Student: Our target is thioredoxin H2-2 from a monocot plant (Liliopsida), with this sequence: MGSFFSTMFTPPPAADDGGDSRVVAVHSTATWDEQWGAHKSNPNKLIVIDFSATWCGPCRFIEPAFKDMAGRFADAVFFKIDVDELSEVARQWKVEAMPTFVLIKGGKEVSRVVGAKKDELERKVNMFISSSSS

The starting design is a 77-residue minibinder: NEIKKLEKFIKLIEEGKVDLEEAAEYQSQFTIKDEKEFRKKYPPKDKEYYPPDIDDEEFKKIIYKFLKFMLKKLKKQ

Predicted structure:
Amino acid sequence: MGSFFSTMFTPPPAADDGGDSRVVAVHSTATWDEQWGAHKSNPNKLIVIDFSATWCGPCRFIEPAFKDMAGRFADAVFFKIDVDELSEVARQWKVEAMPTFVLIKGGKEVSRVVGAKKDELERKVNMFISSSSS
Amino acid sequence: NEIKKLEKFIKLIEEGKVDLEEAAEYQSQFTIKDEKEFRKKYPPKDKEYYPPDIDDEEFKKIIYKFLKFMLKKLKKQ
């Protein structure tokens, strides 16, 4: 954790990706509720949620691209949710296929991408990361 | 129809005309329920389908197996 000023807001450890990713893995509904509450307090920030599972081939295929986007789009927050681990959250967002990427801004879903569609996902992130003025 | 499109795509894979991105994108249109059924019937050896160092051809073989499973399932309905 180091002496970083934001250590008190530290997301859960990324147990499944080597630990240096800007993708935040969410492992509990309590953590999800905290992150969602924090977003409502800062609605200008784009949230991108990757709903996936470890056994999902298309999810594994697009994972490097998602990590790369998280590094390049520093003004957005990139979450990863395992649909088996947080099945209630996945159900609430009506996730039926994987991967599903949900884009949230201003406290609401502004877009989603269903499937391992790298170019479409990046286009949508570009579209919504700067679409609102504050 | 859905069965005919899937048969055609499987044939393209067999002919070496589909890259990993195309195969992954095609697989991703099927549901979580379909993927779980596949996993239950054909569990991975050593509990891992997609090890970190898997090459594209090995990856495509797993996707191919899933799509063949779906074809058989759809034909039985």
């Amino acid at each position: 954790m180091g002496s970083f000023f934001s250590t008190m807001f530290t997301p859960p450890p990324a147990a499944d990706d080597g630990g240096d990713s800007r993708v935040v893995a969410v492992h509990s509904t309590a953590t999800w509720d905290e992150q969602w509450g924090a977003h409502k307090s800062n609605p200008n920030k784009l949230i991108v949620i990757d709903f996936s599972a470890t056994w999902c081939g298309p999810c594994r295929f697009i994972e490097p691209a998602f990590k790369d986007m998280a590094g390049r789009f520093a003004d957005a927050v990139f979450f990863k949710i395992d649909v088996d681990e947080l099945s209630e959250v996945a159900r609430q967002w009506k996730v039926e296929a994987m991967p599903t990427f949900v884009l949230i801004k201003g406290g609401k879903e502004v877009s989603r991408v269903v499937g391992a569609k790298k170019d479409e996902l990046e286009r949508k992130v570009n579209m919504f990361i700067s679409s609102s003025s504050s | 129809n859905e069965i005919k499109k899937l048969e055609k795509f499987i044939k393209l894979i067999e002919e070496g005309k589909v890259d990993l991105e195309e195969a992954a994108e095609y697989q991703s249109q099927f549901t979580i329920k379909d993927e779980k059924e596949f996993r239950k019937k054909y569990p991975p050896k050593d509990k891992e389908y997609y090890p970190p160092d898997i090459d594209d051809e090995e990856f495509k073989k797993i996707i191919y197996k899933f799509l063949k499973f779906m074809l058989k399932k759809l034909k039985k309905q």

How does it sit on the target?

Tutor: Every structure and outcome we discuss is a computed prediction, not a measurement. On binder helix 2, Leu20, Glu21, Ala24 and Gln27 cover the target's Pro58 and Phe61, while Ser28 hydrogen-bonds to the backbone of target Ala116. Helix 3 sets Ile32 against the target loop from Val95 to Met98, and gathers Glu35, Lys36 and Arg39 around target Trp55. The binder's loop residue Tyr50 and helix 4 residue Phe59 both meet target Gly57 and Arg60.

Student: Is the p.Gln27Ile/p.Ile32Val/p.Lys36Ile design going to bind the target worse than the start?

Tutor: Yes, it is predicted to be far worse, and it has no reliable placement. Ile36 cannot keep Lys36's salt bridge to target Asp84, Val32 offers the target loop less hydrocarbon, and Ile27 changes the shape facing target Pro58. Any of these could contribute.

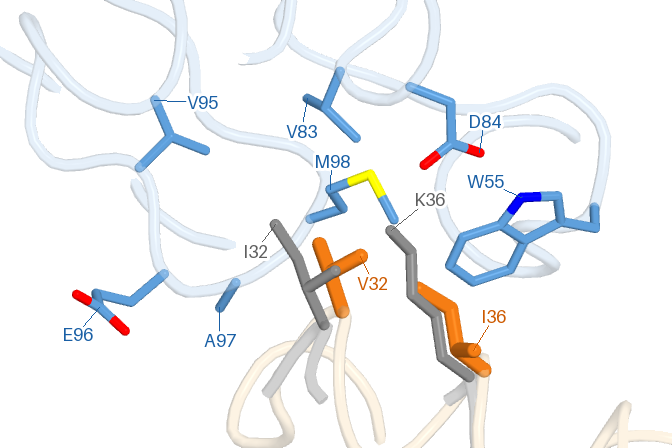
Mutations p.Ile32Val/p.Lys36Ile overlaid on the earlier pose, with old side chains gray, new ones orange and target residues, including Trp55, Asp84 and Met98, blue. The close-ups each come from a single predicted structure, whose polar contacts are dashed; some don't hold up in repeat predictions, and the text doesn't count them.

Student: Would you label p.Tyr49Glu/p.Tyr50Ile a gain, a loss or neutral for binding?

Tutor: A predicted loss. In this binder loop, Glu49 gives up a marginal contact with target Trp55. Ile50 keeps the tyrosine's contacts with target Gly57 and Arg60, but not Trp55 and Cys56. Binder Arg39 gains a hydrogen bond to Trp55's backbone, so the contacts give no clear explanation.

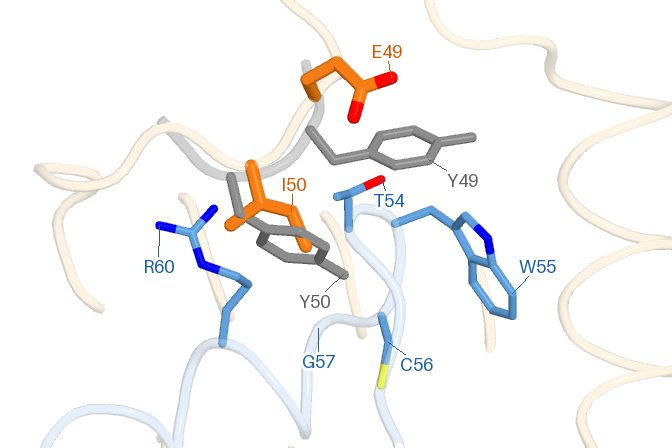
Mutations p.Tyr49Glu/p.Tyr50Ile with target Trp55, Cys56 and Arg60.

Student: Is p.Gln27Phe/p.Thr31Arg/p.Lys36Tyr a gain-of-affinity change?

Tutor: No, expected affinity falls sharply, and no convincing complex emerges. Larger side chains replace Gln27, against target Pro58, and Thr31, which grazes target Glu96 and Ala97. Crowding is plausible, as is losing the charge that pairs with target Asp84.

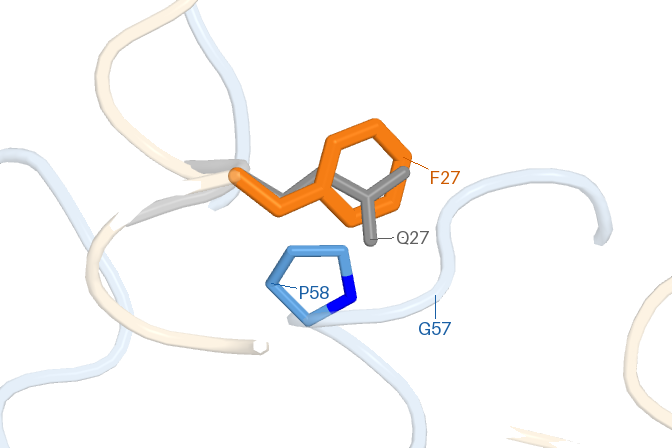
Mutation p.Gln27Phe with target Gly57 and Pro58.

Student: How does p.Glu25Ile/p.Tyr49Glu alter the way the binder recognises the target?

Tutor: Predicted recognition improves, making this the current lead. Ile25 lies against target Lys117 as the glutamate does, perhaps suiting the lysine's hydrocarbon stem better. Glu49 has no lasting contact. Binder Arg39 gains a hydrogen bond to target Trp55's backbone, while binder Tyr50 leaves Trp55 and Cys56. Neither mutation can take sole credit.

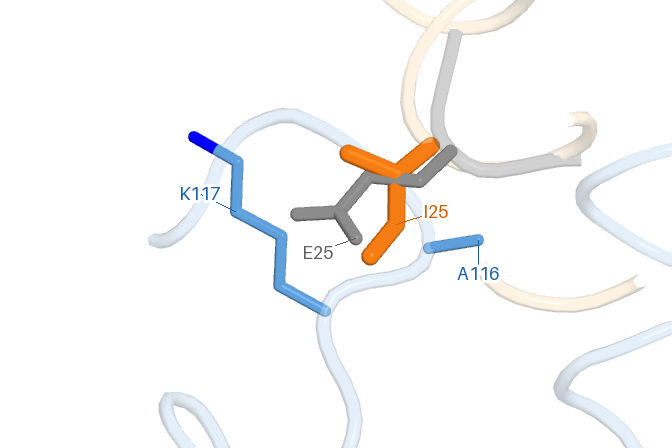
Mutation p.Glu25Ile with target Ala116 and Lys117.

Student: Compare p.Gln29Lys/p.Tyr50Ile/p.Phe59Leu with the current lead: which binds more tightly?

Tutor: The new design is predicted to, so all three mutations carry forward. Ile50 trades target Gly57 for Trp55 and Cys56, keeps Arg60, and forms a backbone-to-backbone hydrogen bond with Thr54. Binder Glu49 now makes a salt bridge with target Arg60, which binder Pro52 also touches. Leu59 retains the phenylalanine's partners, and Lys29 has no stable contact. Since Ile50 also appears in an earlier losing design, its value probably depends on its surroundings.

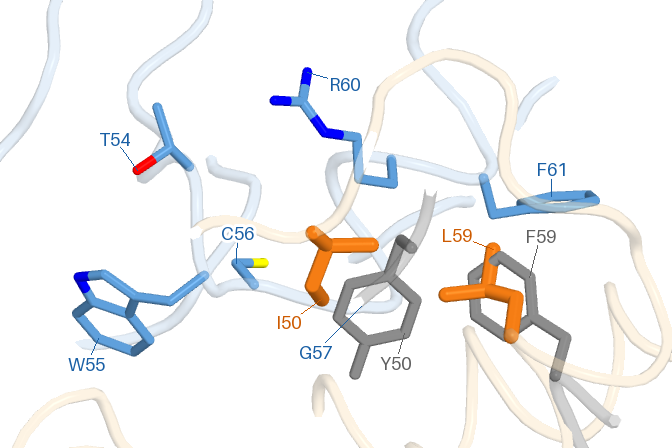
Mutations p.Tyr50Ile/p.Phe59Leu with target Thr54, Trp55, Arg60 and Phe61.

Student: Will p.Ala24Trp/p.Thr31Glu/p.Ile50Tyr bind worse?

Tutor: Yes, far worse in the prediction, with no dependable pose. Tryptophan may not fit where Ala24 meets target Pro58 and Phe61. Glu31 also brings a like charge near target Glu96, and restoring Tyr50 could disturb the loop's new contacts.

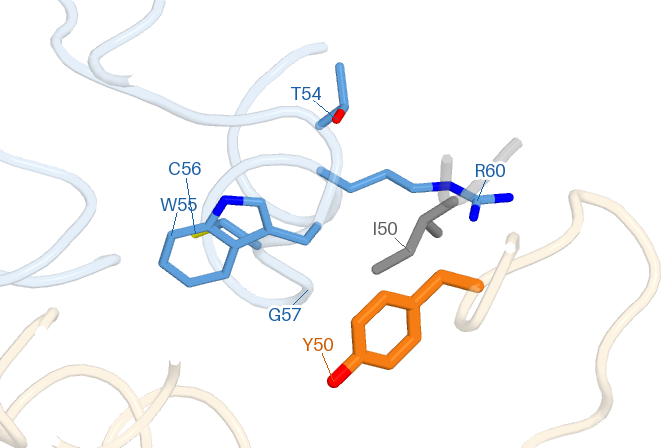
Mutation p.Ile50Tyr with target Thr54, Trp55, Cys56 and Arg60.

Student: Gain, loss or neutral for p.Ala24Tyr/p.Arg39Tyr?

Tutor: A large computed loss. The binder cannot be placed with confidence. Again a ring replaces the methyl group facing target Pro58 and Phe61, suggesting crowding, although replacing Arg39 against target Trp55 may matter too.

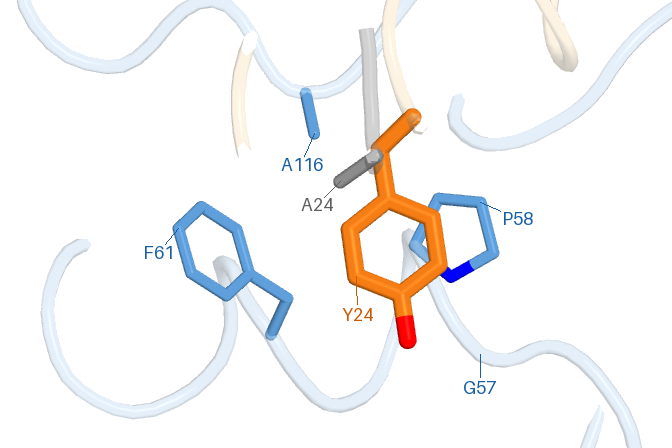
Mutation p.Ala24Tyr with target Pro58, Phe61 and Ala116.

Student: Does p.Lys36Arg/p.Ile62Arg increase affinity?

Tutor: Yes, predicted affinity improves, and this becomes the current lead. Arg36 keeps the lysine's packing against target Trp55 and its salt bridge to Asp84. Arginine's flat, charged end may suit both an aromatic ring and a carboxylate. On helix 4, Arg62 brushes Trp55 where isoleucine has no lasting contact, so either mutation could be responsible.

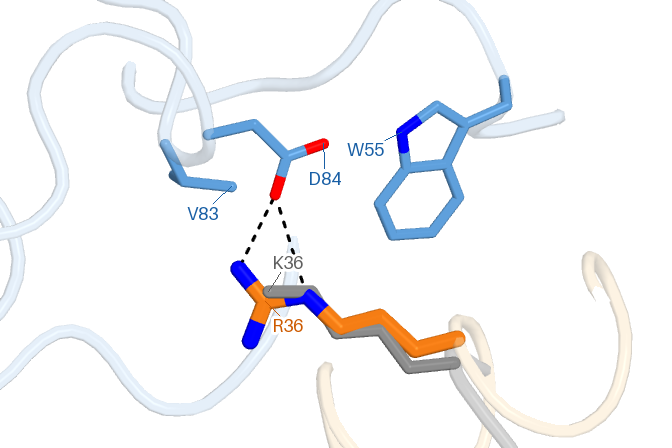
Mutation p.Lys36Arg with target Trp55, Val83 and Asp84.

Student: What does p.Ser28Val/p.Glu35Met do to recognition?

Tutor: Modelled recognition worsens. In the current lead, Ser28 hydrogen-bonds to the backbone of target Met98 and Ala116. Valine touches target Val114 and Gly115 but has no hydroxyl for those bonds. Met35 keeps target Trp55 and adds Met98, apparently without making up the difference.

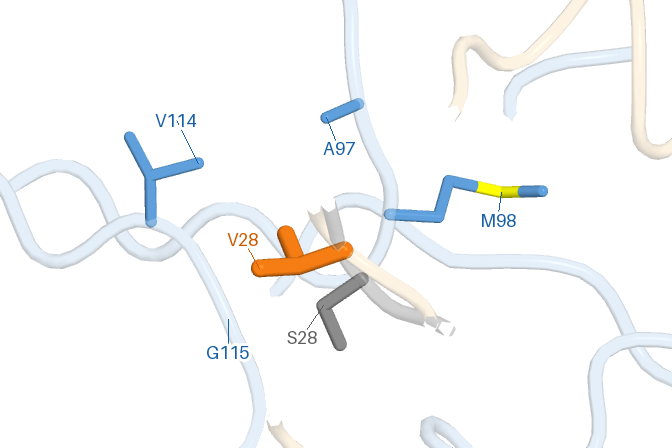
Mutation p.Ser28Val with target Met98, Val114 and Gly115, the old binder overlaid on the new pose.

Student: Which binds more tightly, p.Ile25Phe/p.Arg36Ile or the current lead?

Tutor: The current lead, by a wide predicted margin. Phe25 still meets target Lys117, and Ile36 still meets target Trp55, but the salt bridge to Asp84 disappears. That missing charge pair is the likeliest cause, though it is not isolated.

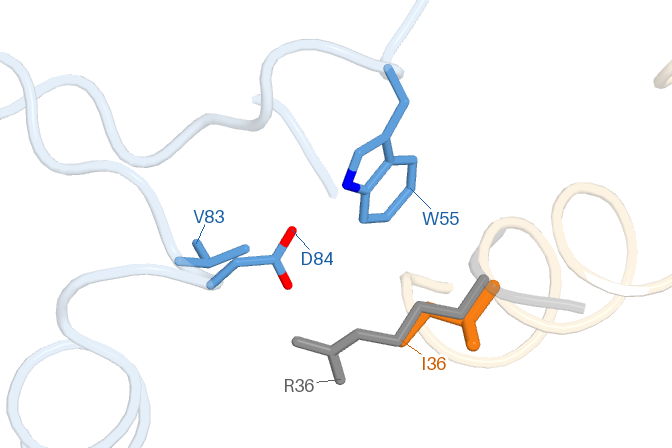
Mutation p.Arg36Ile with target Trp55, Val83 and Asp84.

Student: Is p.Thr31Ser/p.Glu35Gln/p.Arg39Pro going to bind worse?

Tutor: Yes, it is expected to. Position 31 stays peripheral, Gln35 and Pro39 both keep target Trp55, and Gln35 adds a hydrogen bond to target Met98's backbone. However, binder Glu49 loses its salt bridge to target Arg60, and binder Pro52 loses its packing there. Proline may strain helix 3 and unsettle the following loop.

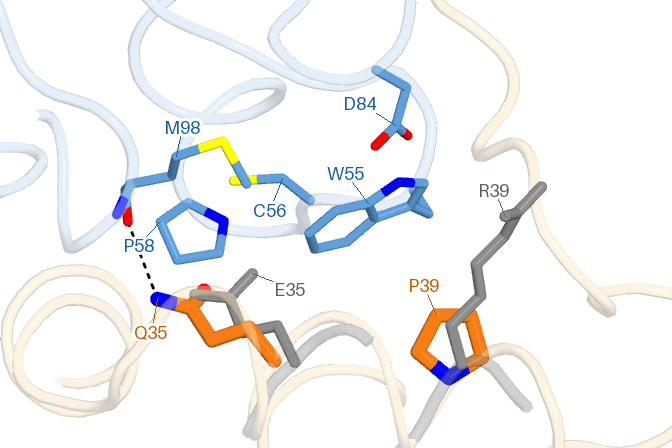
Mutations p.Glu35Gln/p.Arg39Pro with target Trp55, Asp84 and Met98.

Student: How would you label p.Thr31Arg/p.Ile32Met/p.Arg39Val: gain, loss or neutral?

Tutor: A large predicted loss. Met32 lacks the isoleucine's backbone hydrogen bond with target Glu96 and its contact with Ala97. Arg31 reaches target Trp55 as Val39 leaves it. The whole binder shifts, costing helix 2 contacts with target Phe61 and Lys117, so the effects extend well beyond the mutated sites.

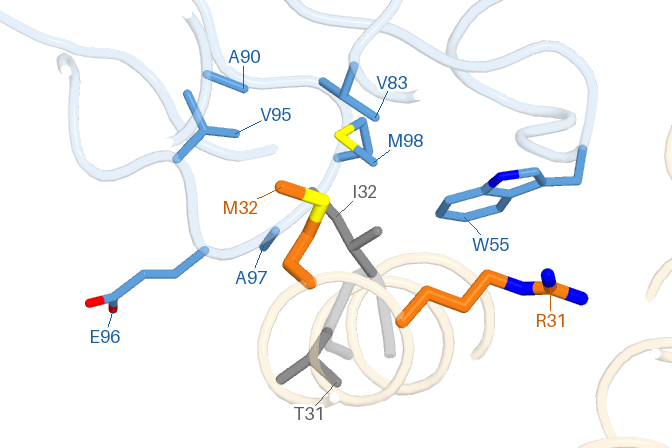
Mutations p.Thr31Arg/p.Ile32Met with target Trp55, Val83, Glu96 and Met98.

Student: Is p.Ala24Ile/p.Glu35Asp a gain in affinity?

Tutor: No, computed affinity drops steeply, with no trustworthy pose. Branched isoleucine probably needs more room than target Pro58 and Phe61 allow, while Asp35 shortens a side chain that rests on target Trp55.

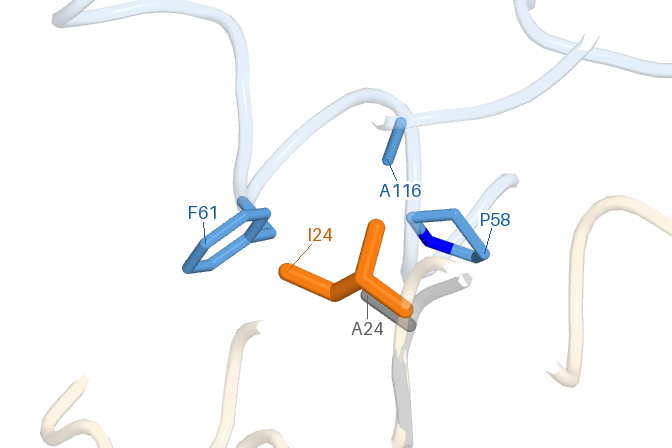
Mutation p.Ala24Ile overlaid on the earlier pose, with target Pro58, Phe61 and Ala116.

Student: How does p.Ala24Ile/p.Arg39Trp affect recognition?

Tutor: It is predicted to worsen greatly, again without a settled placement. Trp39 changes the group facing target Trp55, but the recurring feature is a larger residue at binder position 24. Every such design fares this way, suggesting a tight space, although each carries other mutations.

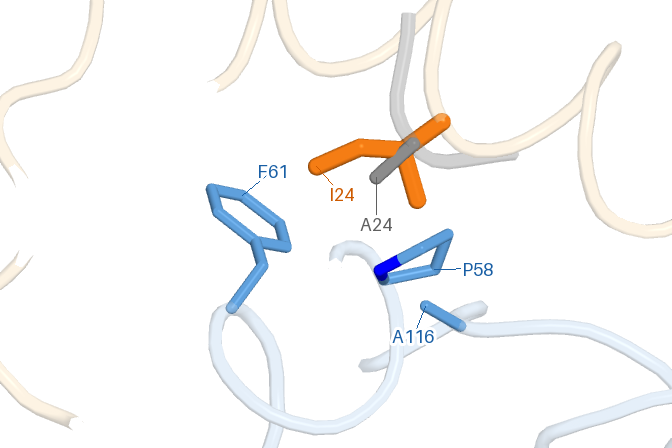
Mutation p.Ala24Ile with target Pro58, Phe61 and Ala116.

Student: Between p.Tyr26Glu/p.Glu35Gln/p.Arg39Pro and the current lead, which binds more tightly?

Tutor: The predictions favor the current lead. Neither residue at binder position 26 holds a target contact. As before, Gln35 gains a bond to target Met98's backbone while the binder loop loses its salt bridge and Pro52 packing with target Arg60. The repetition implicates the shared pair of mutations without separating them.

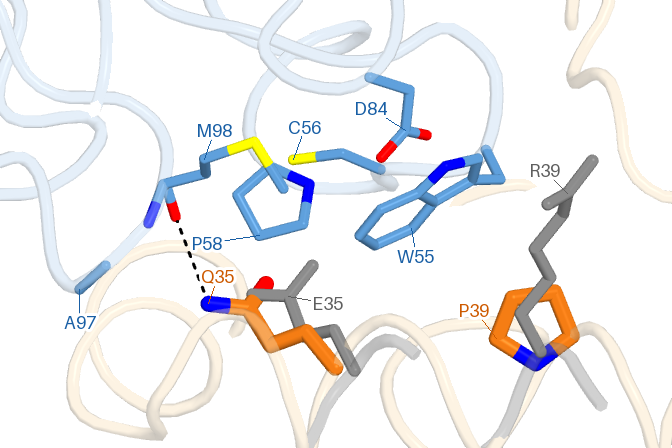
Mutations p.Glu35Gln/p.Arg39Pro with target Trp55, Ala97 and Met98.

Student: Will p.Arg39Tyr/p.Leu59Lys/p.Arg62Ile bind worse?

Tutor: Yes, much worse as modelled. Leu59 covers target Gly57, Arg60 and Phe61, whereas Lys59 keeps only Phe61, perhaps repelled by Arg60. Tyr39 stays on target Trp55 and Ile62 reaches Phe61, but binder Glu21 and Ala24 lose that ring.

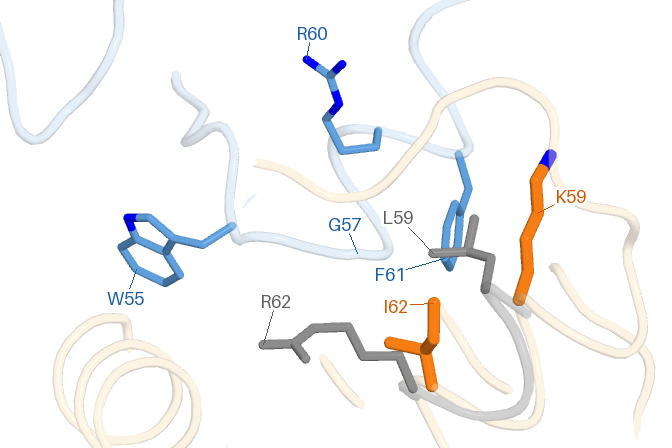
Mutations p.Leu59Lys/p.Arg62Ile with target Gly57, Arg60 and Phe61.

Student: Is p.Ile32Val/p.Ile50Gln a gain, a loss or neutral?

Tutor: A large expected loss. The shorter Val32 keeps the backbone bond with target Glu96 but no longer reaches Val83 or Val95. Gln50 only skims target Thr54 and Arg60, without the isoleucine's packing or backbone bonds. Two anchors seem to weaken together, and a new salt bridge from binder Arg39 to target Asp84 does not rescue the design.

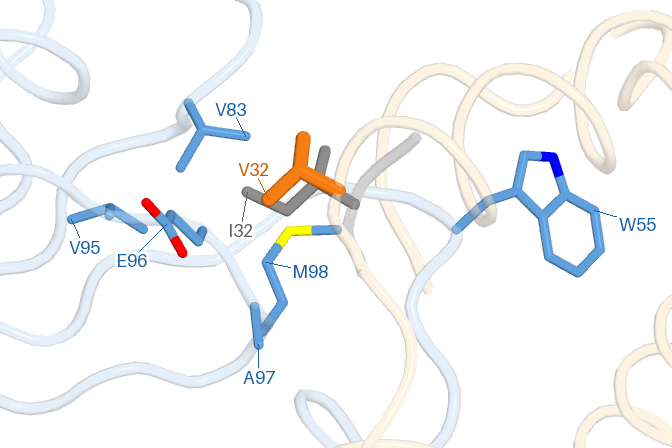
Mutation p.Ile32Val with target Val83, Val95, Glu96 and Met98.

Student: Does p.Arg36Ala/p.Arg39Trp raise affinity?

Tutor: No, predicted affinity is greatly reduced. Ala36 reaches neither target Trp55 nor Asp84. Trp39 maintains contact with Trp55, but binder Glu49 loses its salt bridge to target Arg60. This again fits a need for a long, positive side chain at position 36.

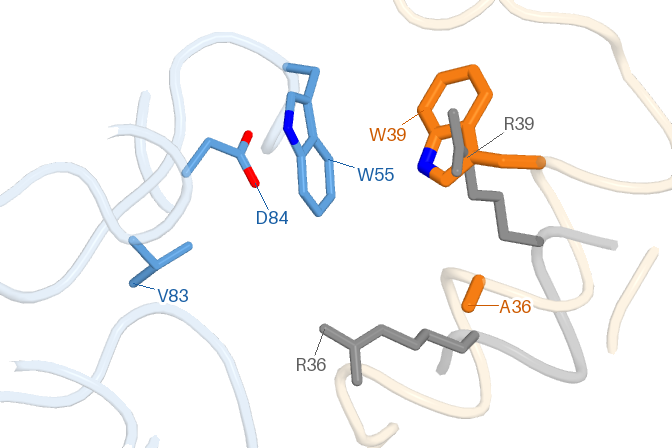
Mutations p.Arg36Ala/p.Arg39Trp with target Trp55, Val83 and Asp84.

Student: How does p.Phe30Asp/p.Pro44Ile change recognition?

Tutor: Computed recognition becomes far worse. The original loop residues only graze target Ala97 and Trp55, respectively, and their replacements make no lasting contact. Yet binder Ile32 loses target Val95 and Glu96, including the backbone bond. Phe30 or Pro44 may therefore help hold the binder in shape.

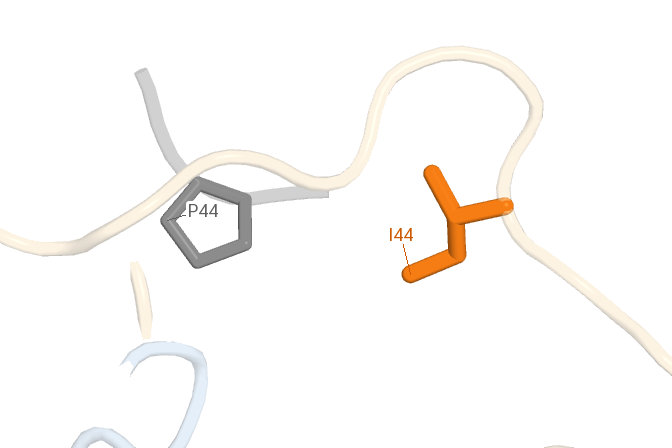
Mutation p.Pro44Ile, the old binder overlaid on the new pose, with no target residue near enough to draw.

Student: Which design is best overall?

Tutor: The one carrying p.Glu25Ile/p.Gln29Lys/p.Lys36Arg/p.Tyr49Glu/p.Tyr50Ile/p.Phe59Leu/p.Ile62Arg. It is predicted to be far better than the start, with a confidently modelled interface. Its sequence is: NEIKKLEKFIKLIEEGKVDLEEAAIYQSKFTIKDEREFRKKYPPKDKEEIPPDIDDEELKKRIYKFLKFMLKKLKKQ

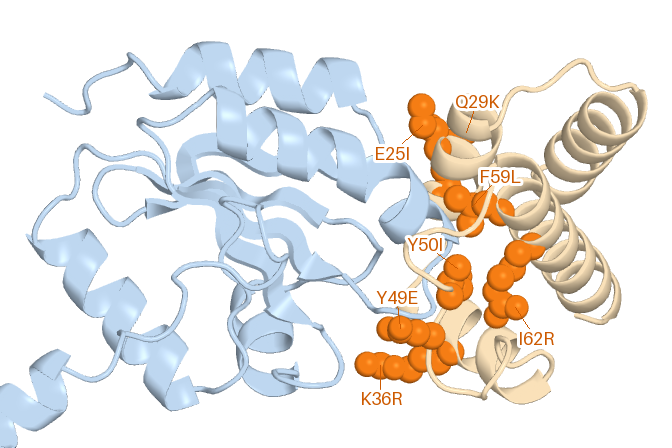
The final complex, with the target pale blue, the binder pale orange and side chains that differ from the start as orange spheres.

Student: So what does this target want from a binder?

Tutor: On helix 2, the predictions favor a small Ala24 against target Pro58 and Phe61, a Ser28 hydroxyl for the target backbone, and hydrophobic Ile25 beside target Lys117. On helix 3, they favor Ile32, which reaches target Val83 and Val95 while bonding to Glu96's backbone, and a positive residue at 36, arginine in the best design, spanning target Trp55 and Asp84. Around target Arg60, they favor the binder's acidic Glu49 together with aliphatic Ile50 and Leu59.

They disfavor bulk at binder position 24, losing the hydroxyl at 28, valine or methionine at 32, an uncharged 36, proline at 39, lysine at 59, and replacing Phe30 and Pro44 together. Because the mutations come in groups, each preference is an inference that may depend on the neighbouring residues.